Designing a Minibinder Against a DUF3293 Domain-Containing Protein

The target is a DUF3293 domain-containing protein from Alkalimonas, and the binder is a minibinder of 79 residues.

Target sequence: MTPWQLYQNVVFISYQPFATMSSFAIISAINPAGKMAPAGQNLCRHMAFAASLHDARVRYRKVTGASTDCKHLEPSWAVFCSRYQAVQYALDWQQNALYWVEDDELWLLPALLQQEPVALGCFSQRLILAS

Starting binder, the first parent sequence: MDPKELVREQGEEMLAVVLPFLEKNFGFTPEELRMFEEEAREFYRKLPPEESSEESLFLVMDEVIDRFADRHGLEYPRR

Backbone model:
């Protein structure tokens, strides 16, 4: 199974709900180019991405991407920005792909990978609210 | 290498990267760094070797940072 195929089998874990009439990206900064990196490097990248968003006064919130069985977790940031800016963020952090949500429609978008955008259906149906 | 020693080595390598980052980017004081370091070690040294991975270590430490920031009233990008 290719990384692109794996990315399509995703659920999202969040402590906060998302408005259905909002647009945002879900972007990870860890494991650049899909290559596993040491935990310290990934943690610093994860925090540095959020710090850059904070400094730029871009709204963001913690969200975790997960495999459908939730056995593989990828901490990420929901970023409230334009679709164009979201692709630039993903490229800045050397990510293969990113997720885009527009009025509850979930898309898988390429960044480093050469792929066509894929509609993944309703974001809300893939959202797991943790308590 | 002993699996338990490997977990400890990975945790210490992670701290060596994360502590300077916290000091530089979030202004952690020497006391805050020491307190965080102690709390972090308590968590990752309890990880079973069979559950120890770069992914599990990252996940544990991300949570420890969140809890530490909450407890000490530190602003930190977890919104």
């Amino acid at each position: 199974m290719t990384p692109w195929q794996l990315y399509q089998n995703v659920v999202f874990i969040s402590y906060q709900p998302f408005a259905t009439m909002s647009s945002f990206a879900i972007i990870s900064a860890i494991n650049p180019a899909g290559k596993m990196a040491p935990a310290g490097q990934n943690l610093c990248r994860h925090m540095a991405f959020a710090a850059s968003l904070h400094d730029a006064r871009v709204r963001y919130r913690k969200v975790t991407g997960a495999s459908t069985d939730c056995k593989h977790l990828e901490p990420s940031w929901a970023v409230f920005c334009s679709r164009y800016q979201a692709v630039q963020y993903a490229l800045d952090w050397q990510q293969n792909a990113l997720y885009w949500v527009e009025d509850d429609e979930l898309w898988l978008l390429p960044a480093l990978l050469q792929q066509e955008p894929v509609a993944l259906g309703c974001f809300s149906q893939r959202l797991i609210l943790a308590s | 290498m002993d699996p338990k020693e490997l977990v400890r080595e990975q945790g210490e390598e992670m701290l060596a990267v994360v502590l300077p980052f916290l000091e530089k980017n979030f202004g952690f004081t020497p006391e805050e760094l020491r307190m965080f370091e102690e709390e972090a070690r308590e968590f990752y040294r309890k990880l079973p070797p069979e559950e120890s991975s770069e992914e599990s270590l990252f996940l544990v430490m991300d949570e420890v940072i969140d809890r530490f920031a909450d407890r000490h009233g530190l602003e930190y990008p977890r919104r």

Every structure and every verdict on binding below is computed, not measured; each is a prediction that rests on a modelled interface.

1. The first variant combines F26W in helix 1 with E54Y in helix 3. Carrying F26W and E54Y, the binder is predicted to be greatly impaired in binding relative to the parent sequence, which is therefore kept. In the parent, Phe26 packs on the target's Met47, and Trp26 still does. Glu54 packs on target Pro38 and its side chain hydrogen-bonds to the backbone of target Ala39. Tyr54 instead packs on target Met36, Pro38 and Ala39 and hydrogen-bonds to target Asn42. The added bulk may fit poorly, since binder Leu59 and Ile65 each lose a contact, but the pair cannot be separated.

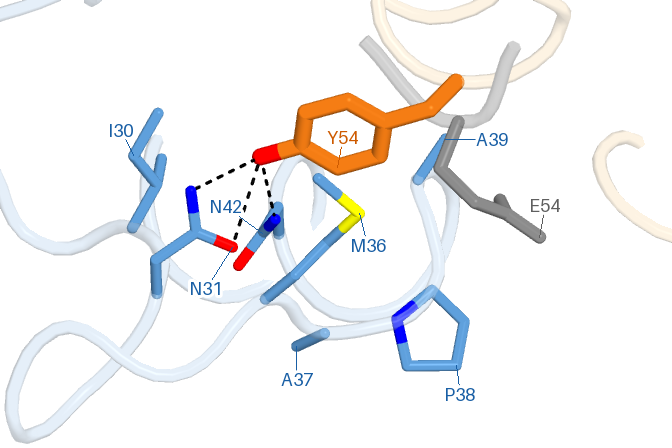
Close-up of E54Y, with the old side chain in gray, the new one in orange and target residues, including Pro38, Ala39 and Asn42, in blue. Here and below, any dashes link polar atoms that lie close in one sampled model; some don't hold up in repeat predictions, and the text doesn't count them.

2. The next variant combines L22V in helix 1 with R79D at the C-terminal end. For the binder carrying L22V and R79D, association with the target is predicted to be strongly disfavored relative to the parent sequence, which stays unchanged. Leu22 packs on target Met47, whereas Val22 hardly reaches it, probably because valine is shorter. At position 79, a backbone-to-backbone hydrogen bond with target Arg61 gives way to one from the backbone of Asp79 to target Tyr60. Binder Pro77 also loses its contact with target Ala50. How much each mutation contributes is unknown.

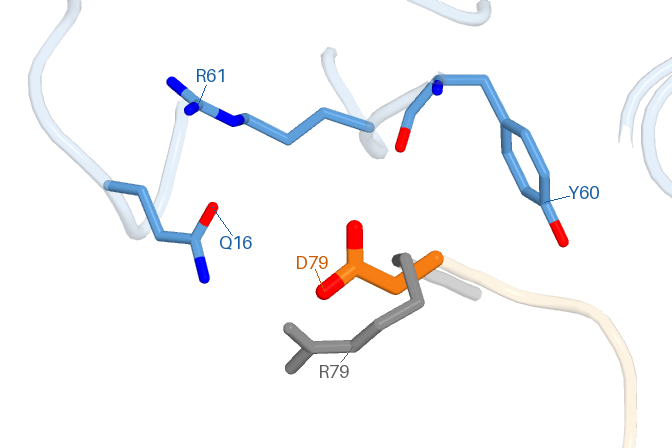
Close-up of R79D, with target residues Gln16, Tyr60 and Arg61.

3. Here L59F in helix 3 is paired with R78G in the C-terminal loop. The predicted affinity of the L59F and R78G variant for the target increases, and both mutations are carried into the new parent sequence. Leu59 packs on target Leu73 and Pro75; Phe59 keeps both contacts and adds target Thr64, plausibly because its aromatic ring is larger. Arg78 makes only marginal contact with target Tyr60 and Trp77, while the backbone of Gly78 hydrogen-bonds to target Lys62. There are losses too, including the salt bridge between binder Asp66 and target Lys62. The two mutations are not tested apart.

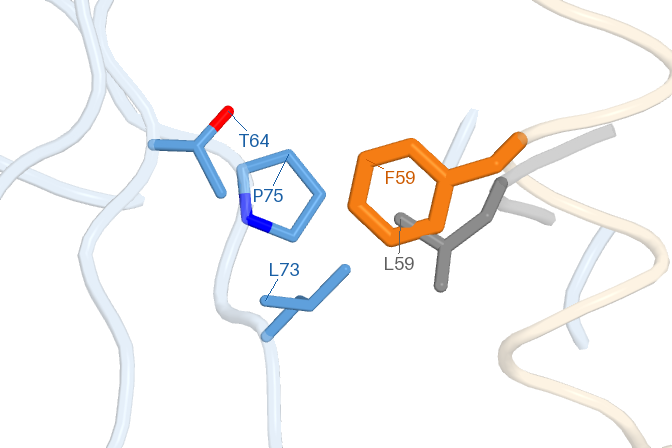
Close-up of L59F, with target residues Thr64, Leu73 and Pro75.

4. Both mutations in this variant, E55Q and F58I, lie in helix 3. For binding to the target, E55Q and F58I together are predicted to be detrimental, and the parent sequence is retained. Gln55 reproduces the contacts of Glu55: it packs on target Leu73 and its side chain hydrogen-bonds to that residue's backbone. Position 58 changes more. Phe58 packs on target Ile30, Asn42, Leu43, His46 and Pro75, but Ile58 reaches only Ala39 and Leu43. The smaller, non-aromatic side chain probably covers too little of the target, although a share of the loss could come from E55Q.

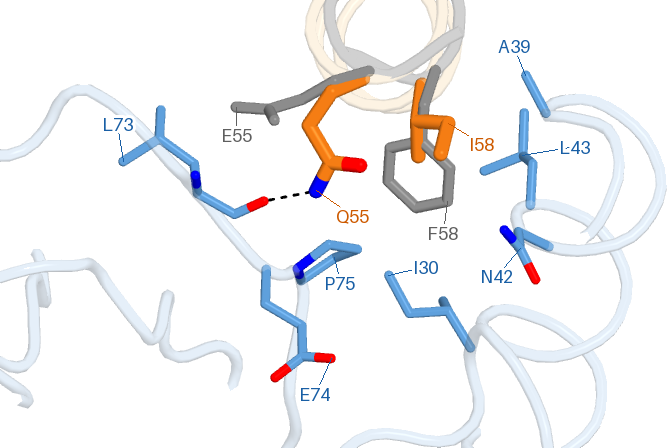
Close-up of F58I and E55Q, with target residues including Asn42, Leu43, Leu73 and Pro75.

5. A single mutation, F21V, is made in the middle of helix 1. The affinity conferred by F21V is predicted to trail that of the parent sequence by a wide margin, so Phe21 stays. Phe21 packs on Cys44, Met47 and Ala48 of a target helix; Val21 keeps only Met47. Binder Val18, Asn25 and Phe26 pick up new contacts, yet Pro77 loses its packing on target Ala51 and His54 and its backbone hydrogen bond to target Tyr60. Since nothing else is mutated, the loss belongs to F21V, and the likely reason is that valine is too small to fill the space of phenylalanine.

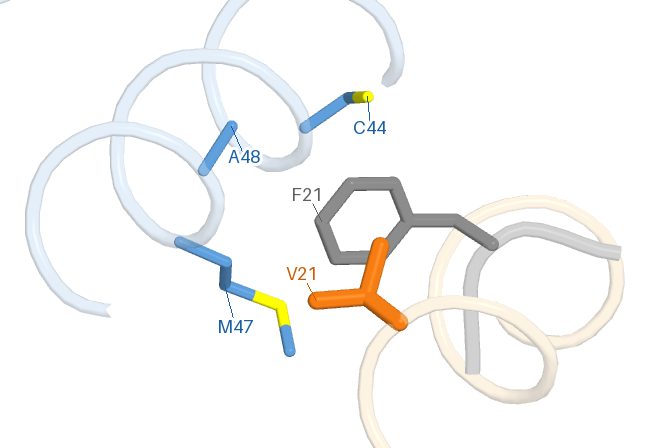
Close-up of F21V, with target residues Cys44, Met47 and Ala48.

6. Another single mutation, M14N, falls near the start of helix 1. Carrying M14N, the binder is predicted to be improved in binding relative to the parent sequence, and Asn14 is carried forward. Met14 packs on target Ala39 and Gly40, while Asn14 packs on target Leu43. Around it, binder Val17 and Val18 gain packing on Leu43, and Val18 also reaches Met47. In exchange, Leu22 and Phe26 lose Met47, and Glu54 loses its hydrogen bond to the backbone of Ala39. A smaller, polar side chain may simply suit this position better, though the contacts show a trade more than a clear gain.

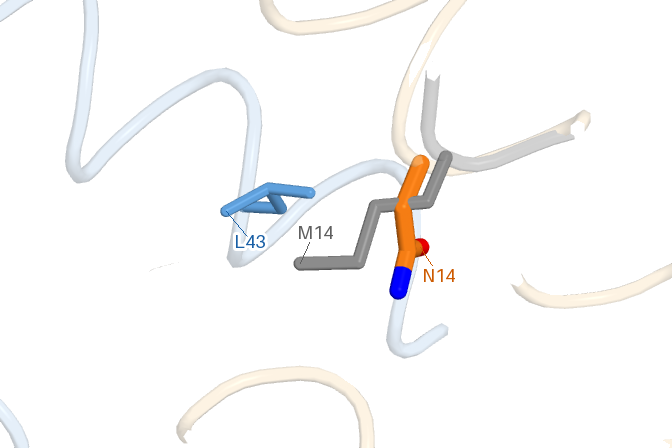
Close-up of M14N, the old binder laid onto the new pose, with target residue Leu43.

7. This variant pairs N14I with F26K, both in helix 1. For the binder carrying N14I and F26K, association with the target is predicted to be strongly disfavored relative to the parent sequence, which is kept. Ile14 returns to target Ala39 and Gly40, where Met14 once packed. Phe26 now packs on target Ala50, Ala51 and His54, but Lys26 makes only slight contact with Ala51. A charged lysine is probably a poor substitute for an aromatic ring on this largely nonpolar patch. The share owed to N14I remains open.

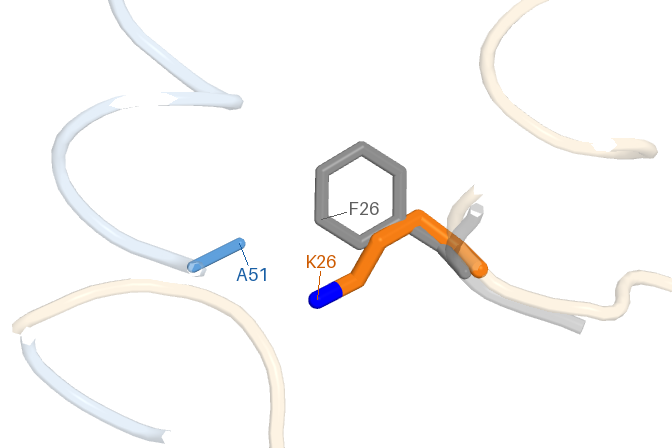
Close-up of F26K, the old binder laid onto the new pose, with target residue Ala51.

8. D62T replaces an acidic residue in helix 3. The predicted affinity of the D62T variant for the target decreases sharply, and Asp62 is retained. In the parent, the binder's Asp62 packs on the target's Lys62 and forms a salt bridge with it, and the backbone of Asp62 hydrogen-bonds to the same lysine. With Thr62 the model settles on no reliable placement of the binder, so no new contacts can be read. Threonine carries no charge and cannot form the salt bridge, which is the likely reason for the loss.

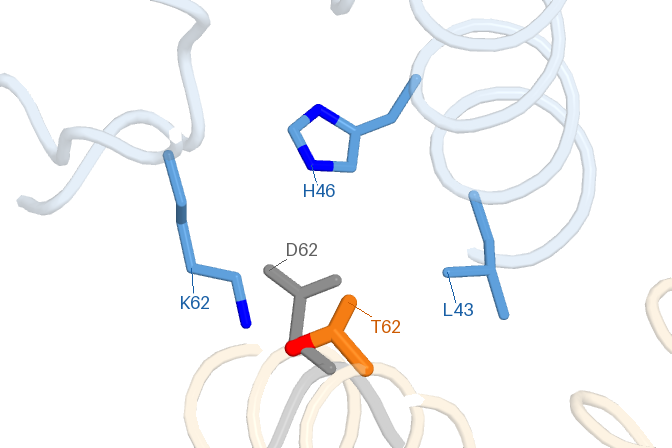
Close-up of D62T, with target residues Leu43, His46 and Lys62.

9. V18L and F21M are made together, one helical turn apart in helix 1. For binding to the target, V18L and F21M together are predicted to be highly detrimental, and neither is kept. Val18 packs on target Leu43 and Met47, and Phe21 on target Cys44, Met47, Ala48 and Ala51. The variant has no dependable modelled pose, so its contacts cannot be compared. Met21 lacks the aromatic ring of Phe21, which may matter here as it seems to with F21V, but V18L could be equally responsible.

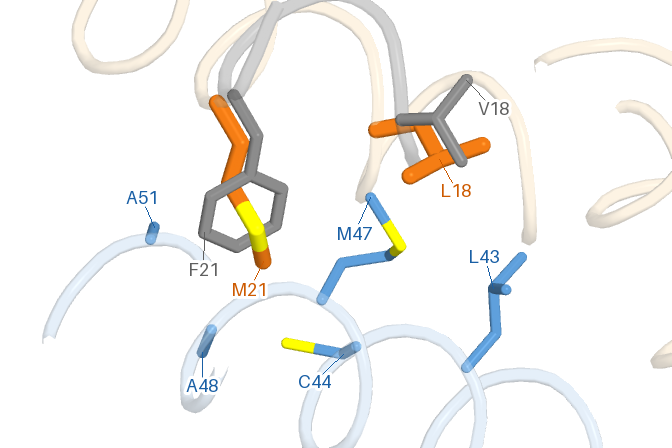
Close-up of F21M and V18L, with target residues including Leu43, Cys44 and Met47.

10. This variant joins E55F in helix 3 to Y76F in the C-terminal loop. The affinity conferred by E55F and Y76F is predicted to equal, more or less, that of the parent sequence, which is left as it is. Glu55 only grazes target Leu73, and Phe55 packs on it; likewise Tyr76 grazes target Met47, and Phe76 packs on it. The binder also shifts, so that Asn14 exchanges Leu43 for Ala39 and hydrogen bonds to the backbones of Ala39 and Gly40, while Val17 loses Leu43 and Cys44. Gains and losses may cancel out.

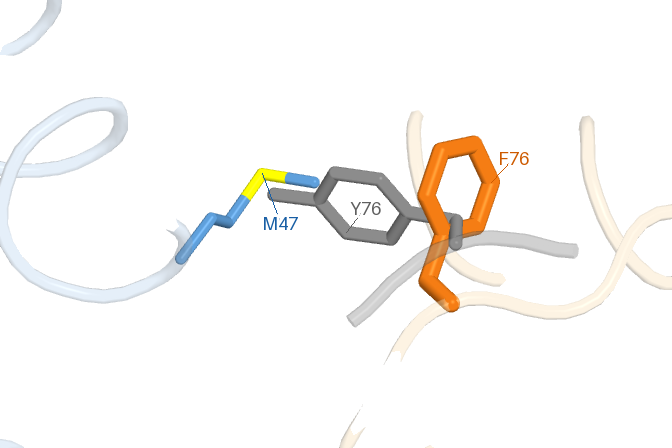
Close-up of Y76F, the old binder laid onto the new pose, with target residue Met47.

11. N14Y in helix 1 is combined with I65V in helix 3. Carrying N14Y and I65V, the binder is predicted to be greatly impaired in binding relative to the parent sequence, and both original residues remain. Asn14 packs on target Leu43 and Ile65 on target Met47. No trustworthy pose emerges for the variant, so the fate of these contacts is unknown. Tyrosine is much larger than asparagine and may not fit at position 14, but I65V is not ruled out as a cause.

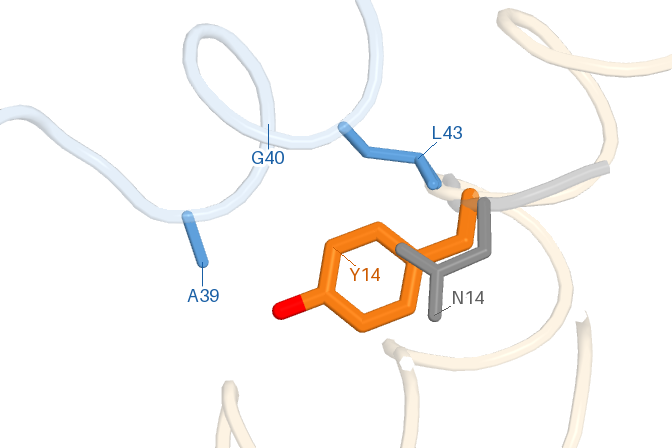
Close-up of N14Y, the variant laid onto the earlier design's pose, with target residues Ala39, Gly40 and Leu43.

12. E51F, in the loop before helix 3, is paired with Y76V in the C-terminal loop. For the binder carrying E51F and Y76V, association with the target is predicted to be favored over the parent sequence, and both mutations are carried forward. Neither new side chain touches the target steadily; Glu51 did not either, and Tyr76 only grazed Met47. The visible change is in helix 1, where Asn14 now packs on target Ala39 and Gly40 and its side chain hydrogen-bonds to the backbone of Gly40, while contacts with Leu43 are lost. The direct contacts of the mutated residues do not explain the gain.

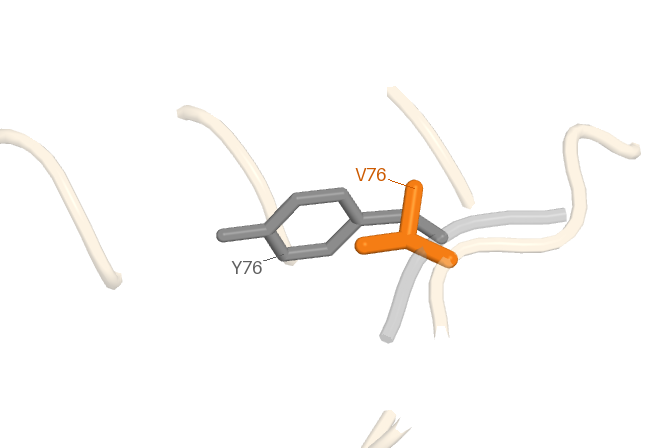
Close-up of Y76V, the old binder laid onto the new pose, with no target residue close enough to be drawn.

13. E54Q in helix 3 is tried with G78T in the C-terminal loop. The predicted affinity of the E54Q and G78T variant for the target decreases, and the parent sequence stands. Gln54 keeps the packing on target Pro38 and the side-chain hydrogen bond to the backbone of Ala39, and adds packing on Ala39. Thr78 packs on target Met47 and Trp77, but the backbone hydrogen bond from Gly78 to target Tyr60 is gone, with Pro77 making one instead. That disturbance of the loop may be the cause, though the pair leaves it uncertain.

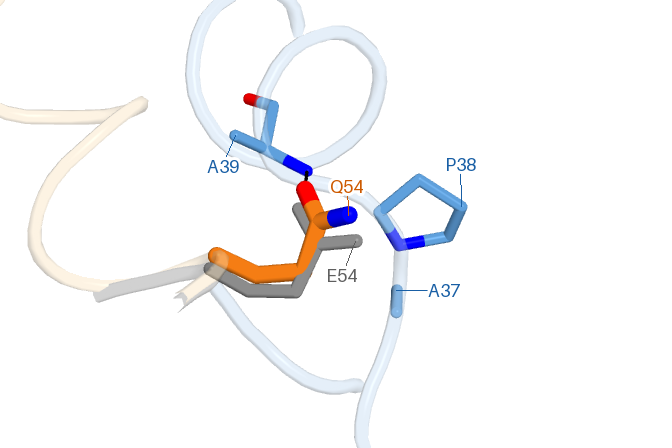
Close-up of E54Q, with target residues Ala37, Pro38 and Ala39.

14. E54F and F59L both change helix 3, the second restoring the leucine of the starting design. For binding to the target, E54F and F59L together are predicted to be highly detrimental, and the parent sequence is unchanged. Glu54 packs on target Pro38 and hydrogen-bonds through its side chain to the backbone of Ala39; Phe59 packs on target Leu73 and Pro75. The variant's pose is too uncertain to read. Phenylalanine cannot make the hydrogen bond of Glu54, a likely part of the loss, but F59L may add to it.

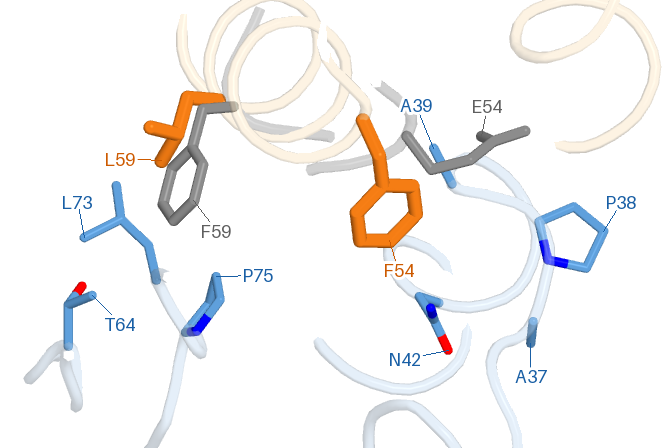
Close-up of E54F and F59L, with target residues including Pro38, Ala39, Leu73 and Pro75.

15. E54Q returns, now with D66E, also in helix 3. The affinity conferred by E54Q and D66E is predicted to trail that of the parent sequence, so neither is adopted. Gln54 again holds target Pro38 and Ala39, including the hydrogen bond to the backbone of Ala39. Asp66 forms a salt bridge with target Lys62, whereas Glu66 hardly touches that lysine. Both residues are acidic, so the longer side chain of glutamate may be what misplaces the charge, but a cost from E54Q cannot be excluded.

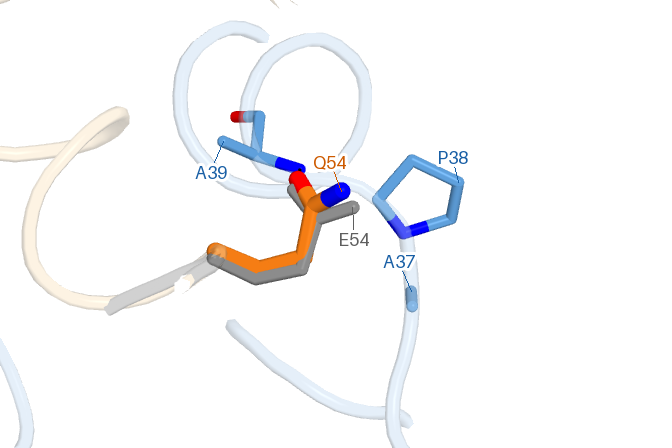
Close-up of E54Q beside D66E's companion site, with target residues Ala37, Pro38 and Ala39.

16. L22Y in helix 1 is combined with E55M in helix 3. Carrying L22Y and E55M, the binder is predicted to be greatly impaired in binding relative to the parent sequence, which is retained. Leu22 packs on target Met47, while Tyr22 only skims Leu43 and Met47. Glu55 packs on target His72 and Leu73 and its side chain hydrogen-bonds to the backbone of Leu73; Met55 packs on Leu73 and Pro75 without that bond. Binder Ile65 also loses Leu43 and Met47. The bulk of tyrosine may disturb the packing, though both mutations could contribute.

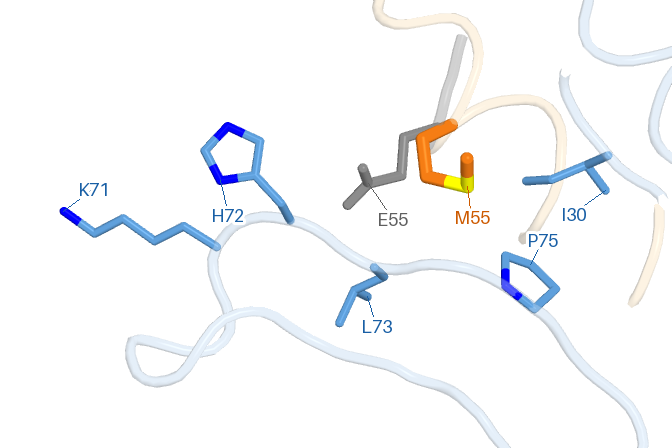
Close-up of E55M, with target residues including His72, Leu73 and Pro75.

17. V17S in helix 1 is paired with the same E55M. For the binder carrying V17S and E55M, association with the target is predicted to be disfavored relative to the parent sequence, and neither mutation is kept. Val17 packs on target Gly40 and Gln41; Ser17 keeps only Gly40. Met55 again trades the hydrogen bond to the backbone of Leu73 for packing on Pro75. Elsewhere, binder Val18 loses Gly40 and Leu22 loses Met47. Serine is smaller and more polar than valine, which may weaken this nonpolar face of the helix, but E55M is an equally possible source.

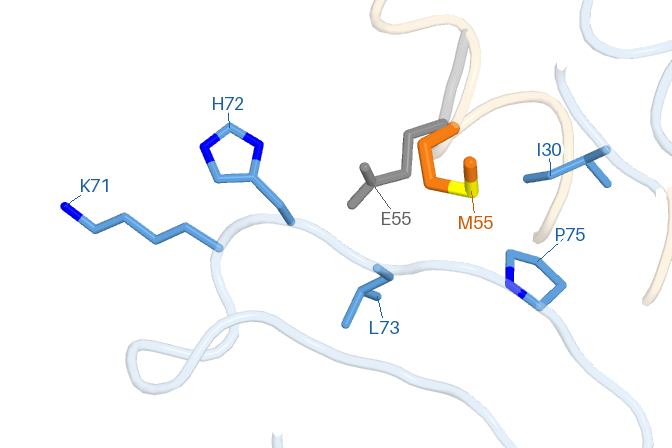
Close-up of E55M, with target residues including His72, Leu73 and Pro75.

18. G78T is now made alone. The predicted affinity of the G78T variant for the target decreases sharply, so Gly78 stays. Thr78 packs on target Met47, Ala50 and Trp77, and binder Glu54 gains packing on Ala39, yet the backbone hydrogen bond from Gly78 to target Tyr60 is lost. Glycine's lack of a side chain may be what allows that bond. Here, unlike in the pairing with E54Q, Pro77 makes no replacement bond to Tyr60.

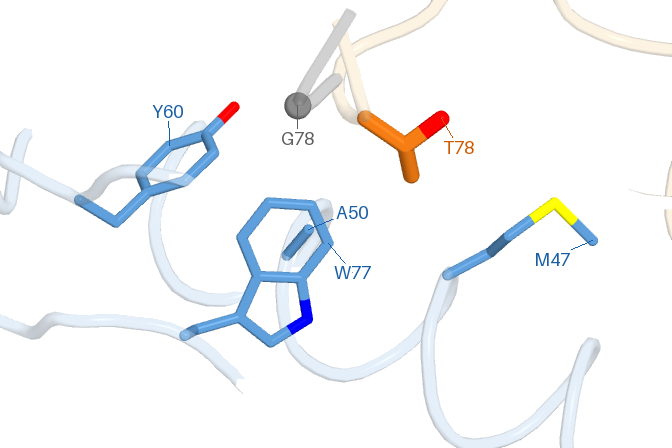
Close-up of G78T, with target residues Met47, Ala50, Tyr60 and Trp77.

The best design is thus the parent sequence of the last variant. It carries L59F, R78G, M14N, E51F and Y76V, and is predicted to bind far better than the starting binder.

Final binder sequence: MDPKELVREQGEENLAVVLPFLEKNFGFTPEELRMFEEEAREFYRKLPPEFSSEESLFFVMDEVIDRFADRHGLEVPGR

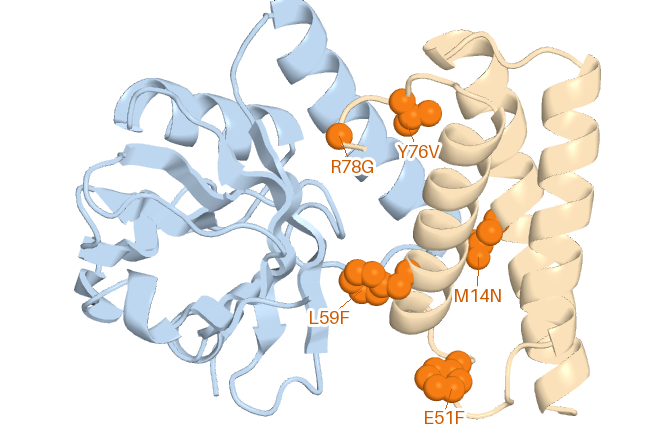
The whole final complex, with the target in pale blue, the binder in pale orange and the side chains that differ from the start as orange spheres.

What does this target want from a binder? The predictions favor a nonpolar face on helix 1, set against the target helix that runs through Leu43, Cys44, Met47 and Ala48. Phe21 is its clearest requirement, since F21V alone is costly. Leu22 and Phe26 also seem best left alone: valine or tyrosine at 22, and tryptophan or lysine at 26, appear only in losing pairs. At position 14, the predictions favor asparagine over methionine, and variants with isoleucine or tyrosine there fare badly, though always with a partner mutation.

On helix 3, the predictions favor an acid at position 62 to meet the target's Lys62, and D62T alone is costly. Asp66 probably helps in the same way. Large aromatic side chains at 58 and 59 suit the surface around target Leu73 and Pro75, although neither is tested alone. Glu54 is best kept, as tyrosine, glutamine and phenylalanine all appear in weaker variants. Position 55 is less clear: phenylalanine is tolerated alongside Y76F, while glutamine and methionine occur only in losing pairs.

In the C-terminal loop, the predictions favor glycine at 78 and warn against threonine, even though threonine adds contacts. The benefit of E51F with Y76V remains unexplained, so it is better treated as an observation than as a rule.